Swapping side chains on a minibinder for an ATP-cone protein

The target is an ATP-cone domain-containing protein from unclassified Candidatus Hadarchaeia, possibly just one domain of it.

Target sequence: MEIRVVKKSGESELFQKEKIVKACIGAGASPEVAQKIADDVAKTVRDQIPTSEIRTAVLERLRAENPALEATYLEHEKAKKKE

Starting binder: SLEEYVEALEAAAESGDKAAIKKAMTDLVLNTDSAPPRTTRRIIRILARAGMLSRRHVRRAERKIGNFMEVAFELDNIVMNQ

Predicted starting complex, target first:
Amino acid sequence: MEIRVVKKSGESELFQKEKIVKACIGAGASPEVAQKIADDVAKTVRDQIPTSEIRTAVLERLRAENPALEATYLEHEKAKKKE
Amino acid sequence: SLEEYVEALEAAAESGDKAAIKKAMTDLVLNTDSAPPRTTRRIIRILARAGMLSRRHVRRAERKIGNFMEVAFELDNIVMNQ
Repeated sequence: MEIRVVKKSGESELFQKEKIVKACIGAGASPEVAQKIADDVAKTVRDQIPTSEIRTAVLERLRAENPALEATYLEHEKAKKKE
Repeated sequence: SLEEYVEALEAAAESGDKAAIKKAMTDLVLNTDSAPPRTTRRIIRILARAGMLSRRHVRRAERKIGNFMEVAFELDNIVMNQ
């Protein structure tokens, strides 16, 4: 069964674990840690899960690994929104 | 483009600088979503010739050639541990 995620706009899209892996690597996590976080988050998702819930789950795990990873993620996210 | 990232990886590999190879591989992973099998095999060969992959690593990656992102994440992980 394919899982879809729901954005704040109401739009849905397919859940892609690969997006989590890339986001974590981009935040400075090792590929091994990024894959672990993505795998763990993927176990908790459900069809029609809000994207905000996935974001929270990723941030919690990044912080648990190293608070600097969470900070870098937030910094990159903020910069992208201003563009 | 995919070709630009692959070329950067090849240049880094030719330099022999492990830090440059790691950066180029991560950049490729972050900026590409797919690649045809020919290009995926080229990436594997570039890293292997640079001494970054064992024969076992090469065989494992080649078995998954149709799944570019899975291969790319695996290669990035191997390279980062060198």

Every structure and binding effect here comes from computation, not measurement.

Could L30E give the binder a tighter hold on the target? Leu30, in the binder's second helix, rests against the target's Lys22, Ile25 and Gly26.

Prediction: No, a far looser hold, and the mutant finds no reliable pose. Glutamate could in principle pair with Lys22, but a charge is probably a poor substitute for greasy leucine against Ile25 and Gly26. The starting binder remains the working design, the best so far and the base for each new mutant.

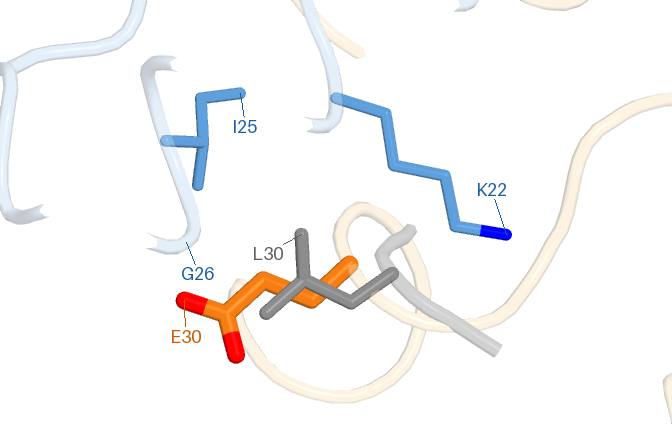
L30E beside the target's Lys22, Ile25 and Gly26, with the old side chain gray, the new one orange and target residues blue. Only one of the repeated predictions is pictured each time, with dashes for its possible hydrogen bonds; the text goes by what most predictions agree on, which may be fewer bonds.

How do L30G, D76P and N77S together alter the way the binder recognises the target? Besides Leu30, they replace Asp76 and Asn77 in the binder's fifth helix. Both touch the target's Pro31, and Asn77 also lies against Glu32, hydrogen bonding to its backbone.

Prediction: Recognition worsens, and the placement becomes uncertain. Glycine strips away leucine's contact surface and proline tends to break helices, but no single swap can be blamed. All are dropped.

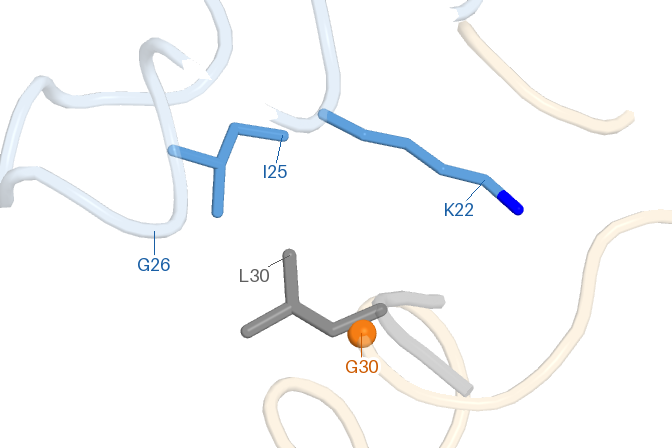
L30G, laid onto the working design's pose, with the target's Lys22, Ile25 and Gly26.

Is the V29L mutant predicted to bind more strongly? Val29, in the binder's second helix, only grazes the target's Lys22 and Ile25.

Prediction: No, it appears to bind much more weakly, with no convincing pose. Such light contacts don't explain the loss, though the longer leucine may crowd its neighbours. Valine stays.

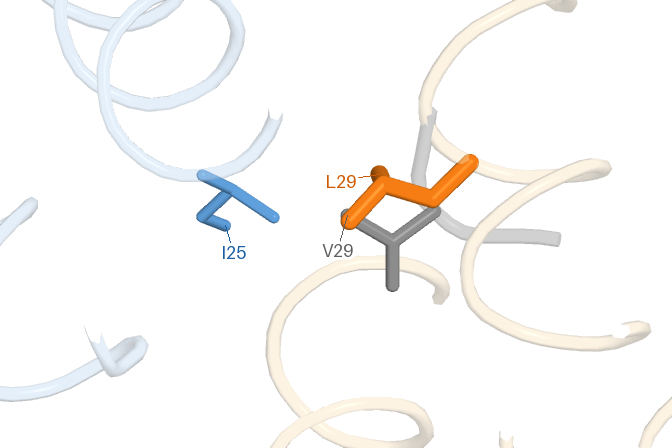
V29L next to the target's Ile25.

Compare the D33Q mutant with the working design: which binds more tightly? Asp33, in a binder loop, forms a salt bridge with the target's Lys22.

Prediction: The working design, by a wide margin. The mutant cannot be placed with confidence. Glutamine can hydrogen bond but is uncharged, so losing the salt bridge is the likely cause.

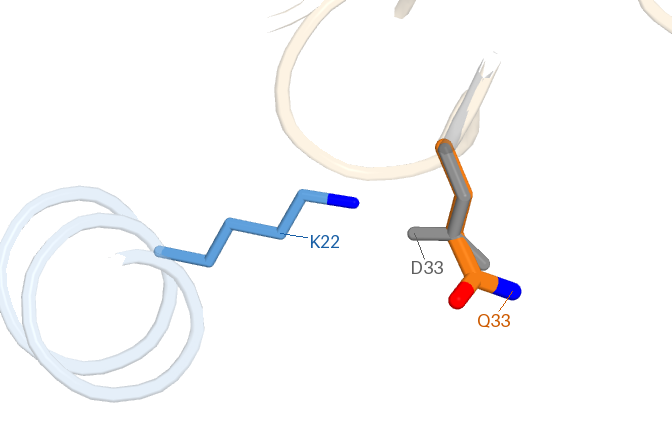
D33Q, laid onto the working design's pose, with the target's Lys22.

Is the interaction likely to be reinforced by L30H, F73K and N77Q? Leu30 and Asn77 have the contacts described above, while Phe73, in the binder's fifth helix, lies against the target's Glu18, Val21 and Lys22.

Prediction: No, likely badly undermined, with no dependable pose. Hydrophobic side chains turn polar, and the binder's new lysine could repel the target's Lys22. Their separate effects are unknown, and none is kept.

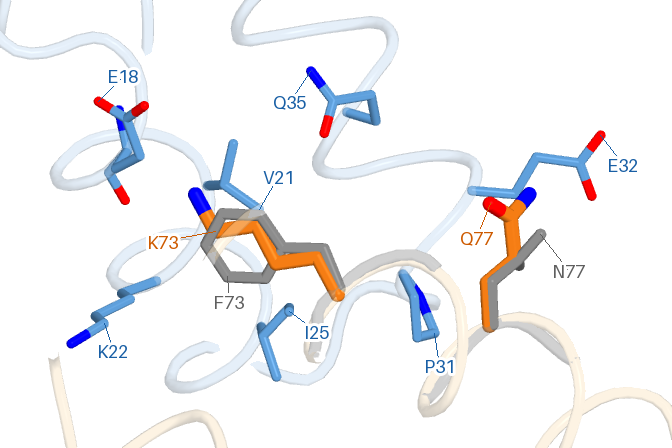
F73K and N77Q, laid onto the working design's pose, with target residues including Val21, Lys22, Pro31 and Glu32.

Could N77G alone tighten the hold? It removes the binder side chain that touches the target's Pro31 and bonds to the backbone of Glu32.

Prediction: No, the hold stays similar. Glycine hardly reaches either residue, but the binder's Asn81 gains a hydrogen bond to Glu32, which may compensate. Asn77 seems dispensable, though the working design keeps it.

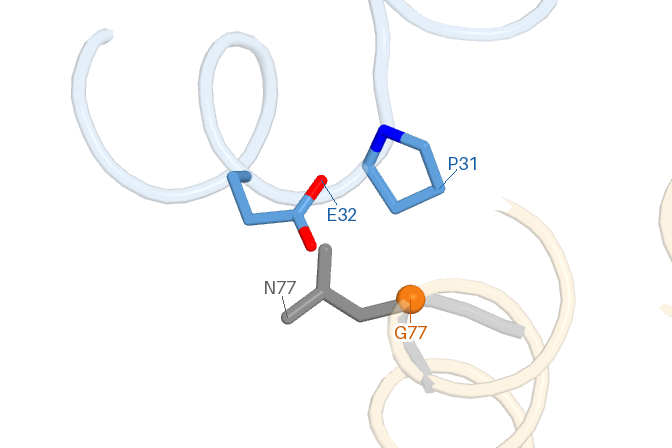
N77G opposite the target's Pro31 and Glu32.

How does D33W alter recognition? Here the binder's Asp33, salt-bridge partner of the target's Lys22, becomes tryptophan.

Prediction: Recognition worsens sharply, and no clear pose emerges. An aromatic ring can sit favorably against a lysine, but here it does not appear to stand in for aspartate. As with glutamine, the missing negative charge is the simplest explanation. Asp33 stays.

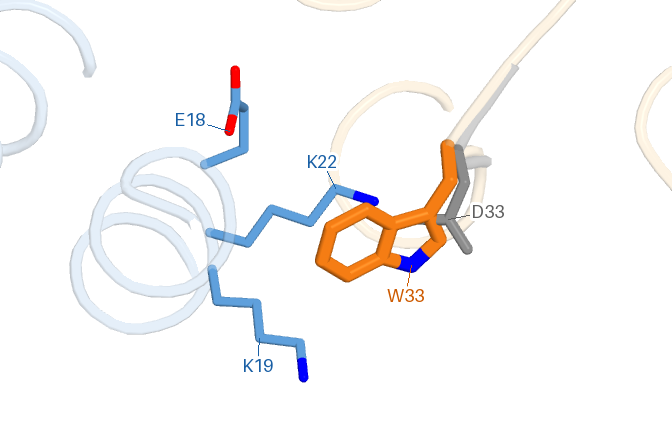
D33W, laid onto the working design's pose, with the target's Glu18, Lys19 and Lys22.

Is the N81Y mutant predicted to bind more strongly? Asn81, near the end of the binder's fifth helix, just brushes the target's Glu32.

Prediction: No, it appears to bind more weakly, and its position on the target is unsettled. The original contact is too slight to account for this. The swap is discarded.

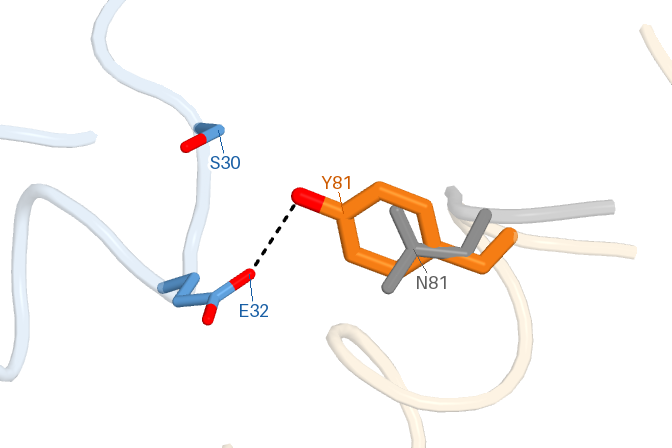
N81Y near the target's Ser30 and Glu32.

Which binds more tightly, the F73M mutant or the working design? The binder's Phe73 covers the target's Glu18, Val21 and Lys22.

Prediction: The working design, by far. No trustworthy pose is found for the mutant. Methionine is hydrophobic too, so greasiness alone seems insufficient, and the flat, rigid ring probably matters.

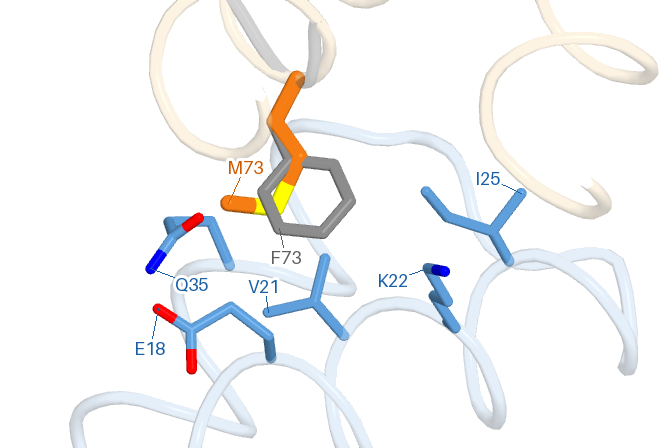
F73M, laid onto the working design's pose, with target residues including Glu18, Val21 and Lys22.

Is the interaction likely to be reinforced by L30Y, F73Y and D76F? On the target, the binder's Leu30 meets Lys22, Ile25 and Gly26, its Phe73 meets Glu18, Val21 and Lys22, and its Asp76 meets Pro31.

Prediction: No, likely severely undermined, leaving the pose in doubt. Every swap adds bulk, so crowding is plausible, though this mutant cannot show where. The working design is unchanged.

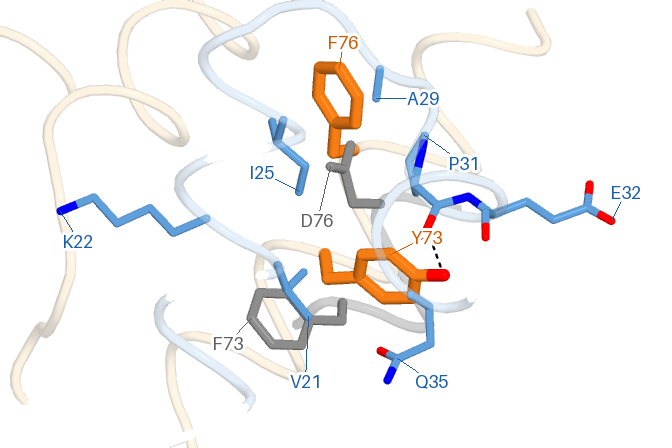
F73Y and D76F with target residues including Val21, Lys22, Ile25 and Pro31.

Could N77R give the binder a tighter hold? The binder's Asn77 sits against the target's Pro31 and Glu32, with a hydrogen bond to the latter's backbone.

Prediction: Yes, a tighter hold. Arginine still touches both residues, but trades that bond for one to the target's Gln35, while the binder's Asn81 gains a hydrogen bond to Glu32. The Asn81 bond also appeared with N77G without a net gain, so arginine's reach, and perhaps its positive charge near Glu32, is the likelier reason. N77R joins the working design.

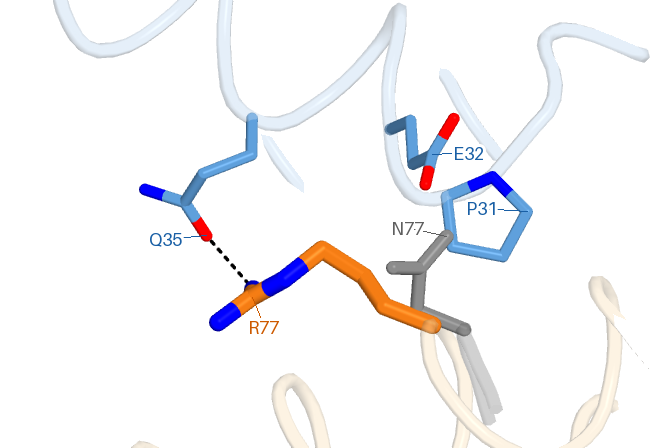
N77R with the target's Pro31, Glu32 and Gln35.

How does M80F alter recognition? Met80, in the binder's fifth helix, leans on the target's Pro31.

Prediction: Recognition improves. Phenylalanine touches the target's Ser30 as well as Pro31, and the binder's Met69 picks up contact with the target's Glu18. Aromatic rings often stack well on proline, which may explain the gain. M80F is carried forward alongside N77R.

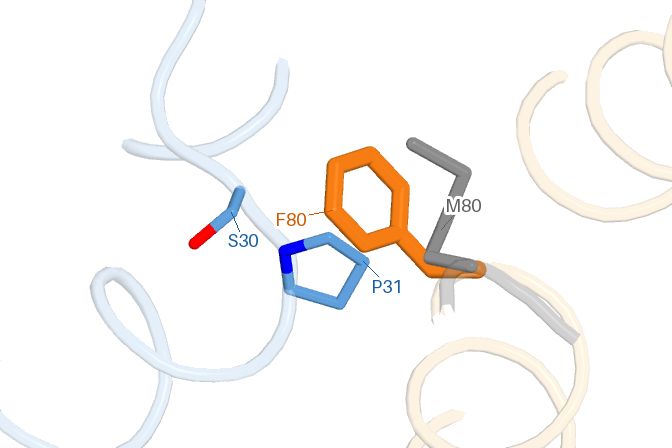
M80F with the target's Ser30 and Pro31.

Is the mutant with N67K, M69L and D76L predicted to bind more strongly? The binder's Asn67, in a loop, has no lasting contact with the target. In the fifth helix, Met69 touches the target's Glu18 and Lys22, and Asp76 touches its Pro31.

Prediction: Yes, it appears to bind more strongly. Lys67 makes no steady contact either, and each leucine keeps its predecessor's partners. The binder's Val29 gains a backbone hydrogen bond to Lys22, while its Phe80 loses touch with the target's Ser30. Leucine plausibly suits nonpolar Pro31 better than aspartate does, but the credit cannot be divided. All three swaps enter the working design.

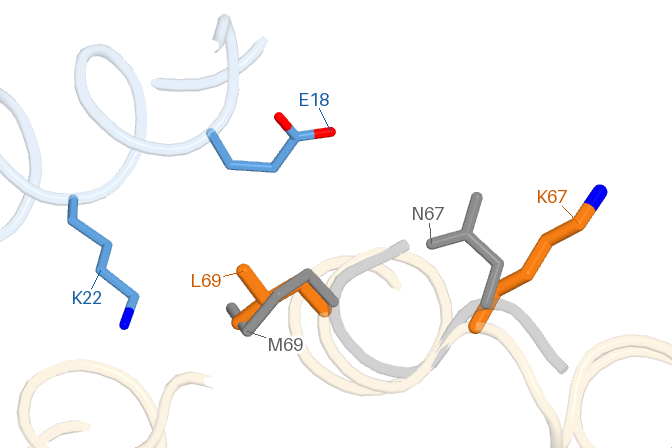
M69L and N67K with the target's Glu18 and Lys22.

Compare the F73Y mutant with this updated working design: which binds more tightly? The swap adds a hydroxyl to the binder ring that rests on the target's Glu18, Val21 and Lys22.

Prediction: The working design, by a long way. The mutant has no well-defined pose. The hydroxyl may lack room, or be buried without a partner. Together with F73M, this suggests a site that is particular about shape, and Phe73 stays.

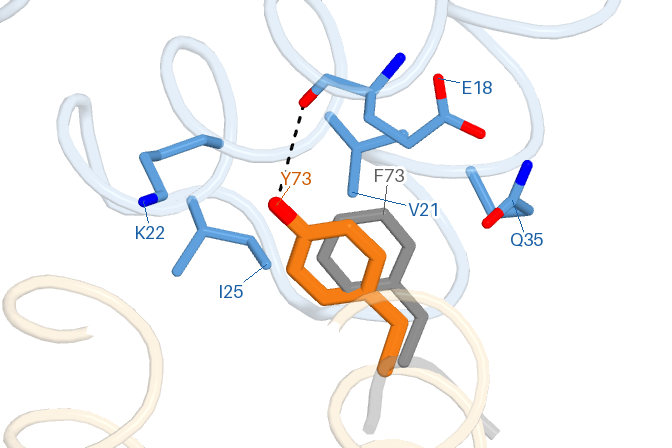
F73Y with target residues including Glu18, Val21 and Lys22.

Is the interaction likely to be reinforced by L76F? The binder's Leu76 sits against the target's Pro31.

Prediction: No, likely greatly undermined. The ring reaches the target's Ile25 as well as Pro31, and the binder's Asn81 hydrogen bonds to Glu32. However, the binder's Arg77 loses both its hydrogen bond and its packing with the target's Gln35. The larger side chain may nudge the helix out of place, costing more than the extra contact brings. Leucine stays.

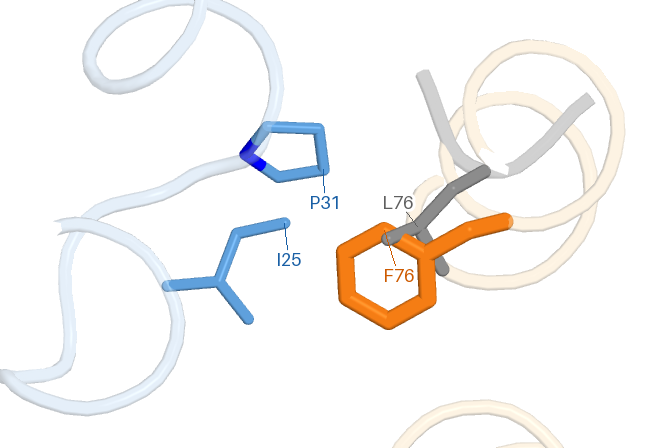
L76F with the target's Ile25 and Pro31.

Could L69E tighten the hold? The binder's Leu69 lies against the target's oppositely charged Glu18 and Lys22.

Prediction: No, a much looser hold. Glutamate forms a salt bridge with Lys22, but it also presses its charge close to Glu18, and the binder's Val29 loses its backbone bond to Lys22. Repulsion and the lost bond probably outweigh the new pairing, whereas neutral leucine can touch both residues without a charge conflict. Leu69 is retained.

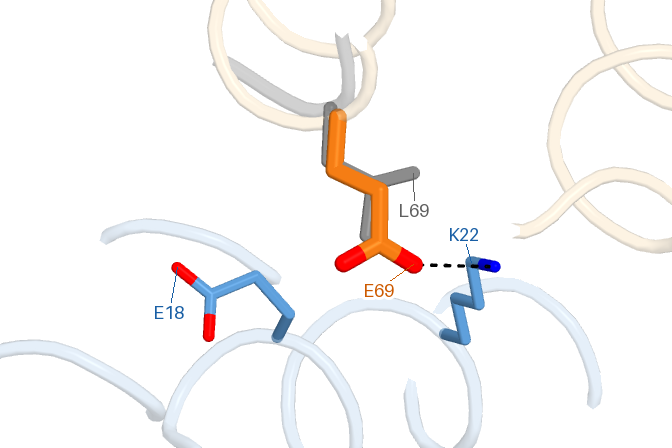
L69E with the target's Glu18 and Lys22.

How does F73L alter recognition? Leucine replaces the binder's Phe73, which spans the target's Glu18, Val21 and Lys22.

Prediction: Recognition worsens. Leucine keeps Glu18 and Val21 but no longer reaches Lys22. The binder's Leu30 also slips off Lys22, its Arg77 stops resting on the target's Glu32, and its Glu70 comes near the like-charged Glu18. The smaller side chain seems to let the whole interface shift, so phenylalanine remains.

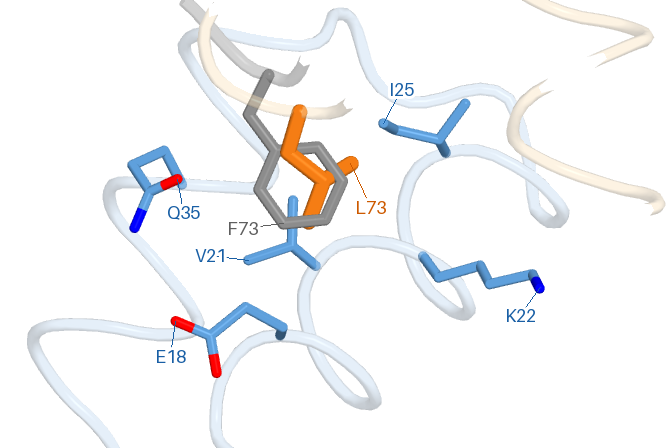
F73L with target residues including Glu18, Val21 and Lys22.

Is the mutant with R77S, F80V and N81R predicted to bind more strongly? The binder's Arg77 touches the target's Pro31, Glu32 and Gln35, hydrogen bonding to Gln35. Its Phe80 rests on Pro31, and its Asn81 skims Glu32.

Prediction: No, it appears to bind more weakly. Ser77 hydrogen bonds to Glu32 and Arg81 forms a salt bridge with it, while Val80 still touches Pro31 and the binder's Leu76 reaches the target's Ile25. These gains perhaps cannot offset losing Gln35 and the ring over Pro31, though the swaps are not separated. None is adopted.

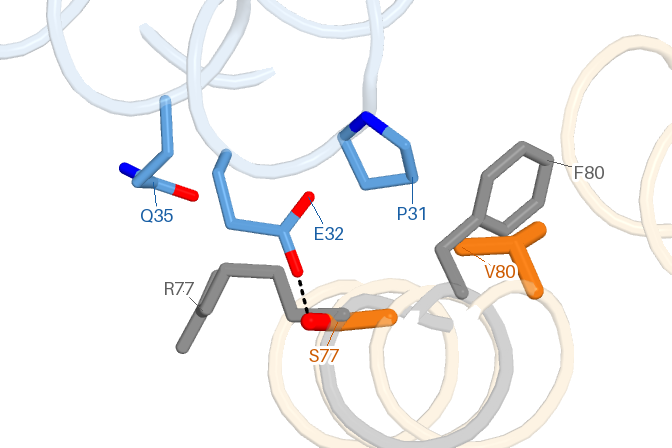
R77S and F80V with the target's Pro31, Glu32 and Gln35.

The best design overall carries N67K, M69L, D76L, N77R and M80F. It is predicted to bind far better than the starting binder, and its interface is modelled with confidence.

Final binder: SLEEYVEALEAAAESGDKAAIKKAMTDLVLNTDSAPPRTTRRIIRILARAGMLSRRHVRRAERKIGKFLEVAFELLRIVFNQ

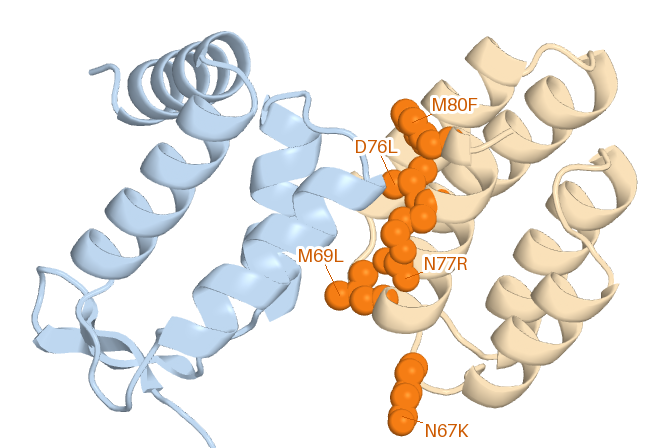
The whole final complex, with the target pale blue, the binder pale orange and side chains that differ from the start as orange spheres.

So what does this target want from a binder? The predictions favor surrounding the target's Lys22, with a salt bridge from the binder's Asp33 and backbone hydrogen bonds from its Val29 and Thr32. They favor hydrophobic side chains of the appropriate shape nearby: Leu30 against the target's Ile25 and Gly26, Leu69 against Glu18 and Lys22, and Phe73 across Glu18, Val21 and Lys22. Methionine, tyrosine and leucine all fall short at binder position 73.

Around the target's Pro31, the predictions favor an aromatic ring at binder position 80 and a long, hydrogen-bonding arginine at 77 that reaches the target's Gln35. Leucine fits at 76, although its benefit is seen only as part of a group of swaps.

On the binder, they argue against glutamate at 30 or 69, giving up the negative charge at 33, and the bulkier choices of leucine at 29, phenylalanine at 76 and tyrosine at 81. A new salt bridge or extra contact is no guarantee of tighter predicted binding when it comes at the expense of contacts already in place.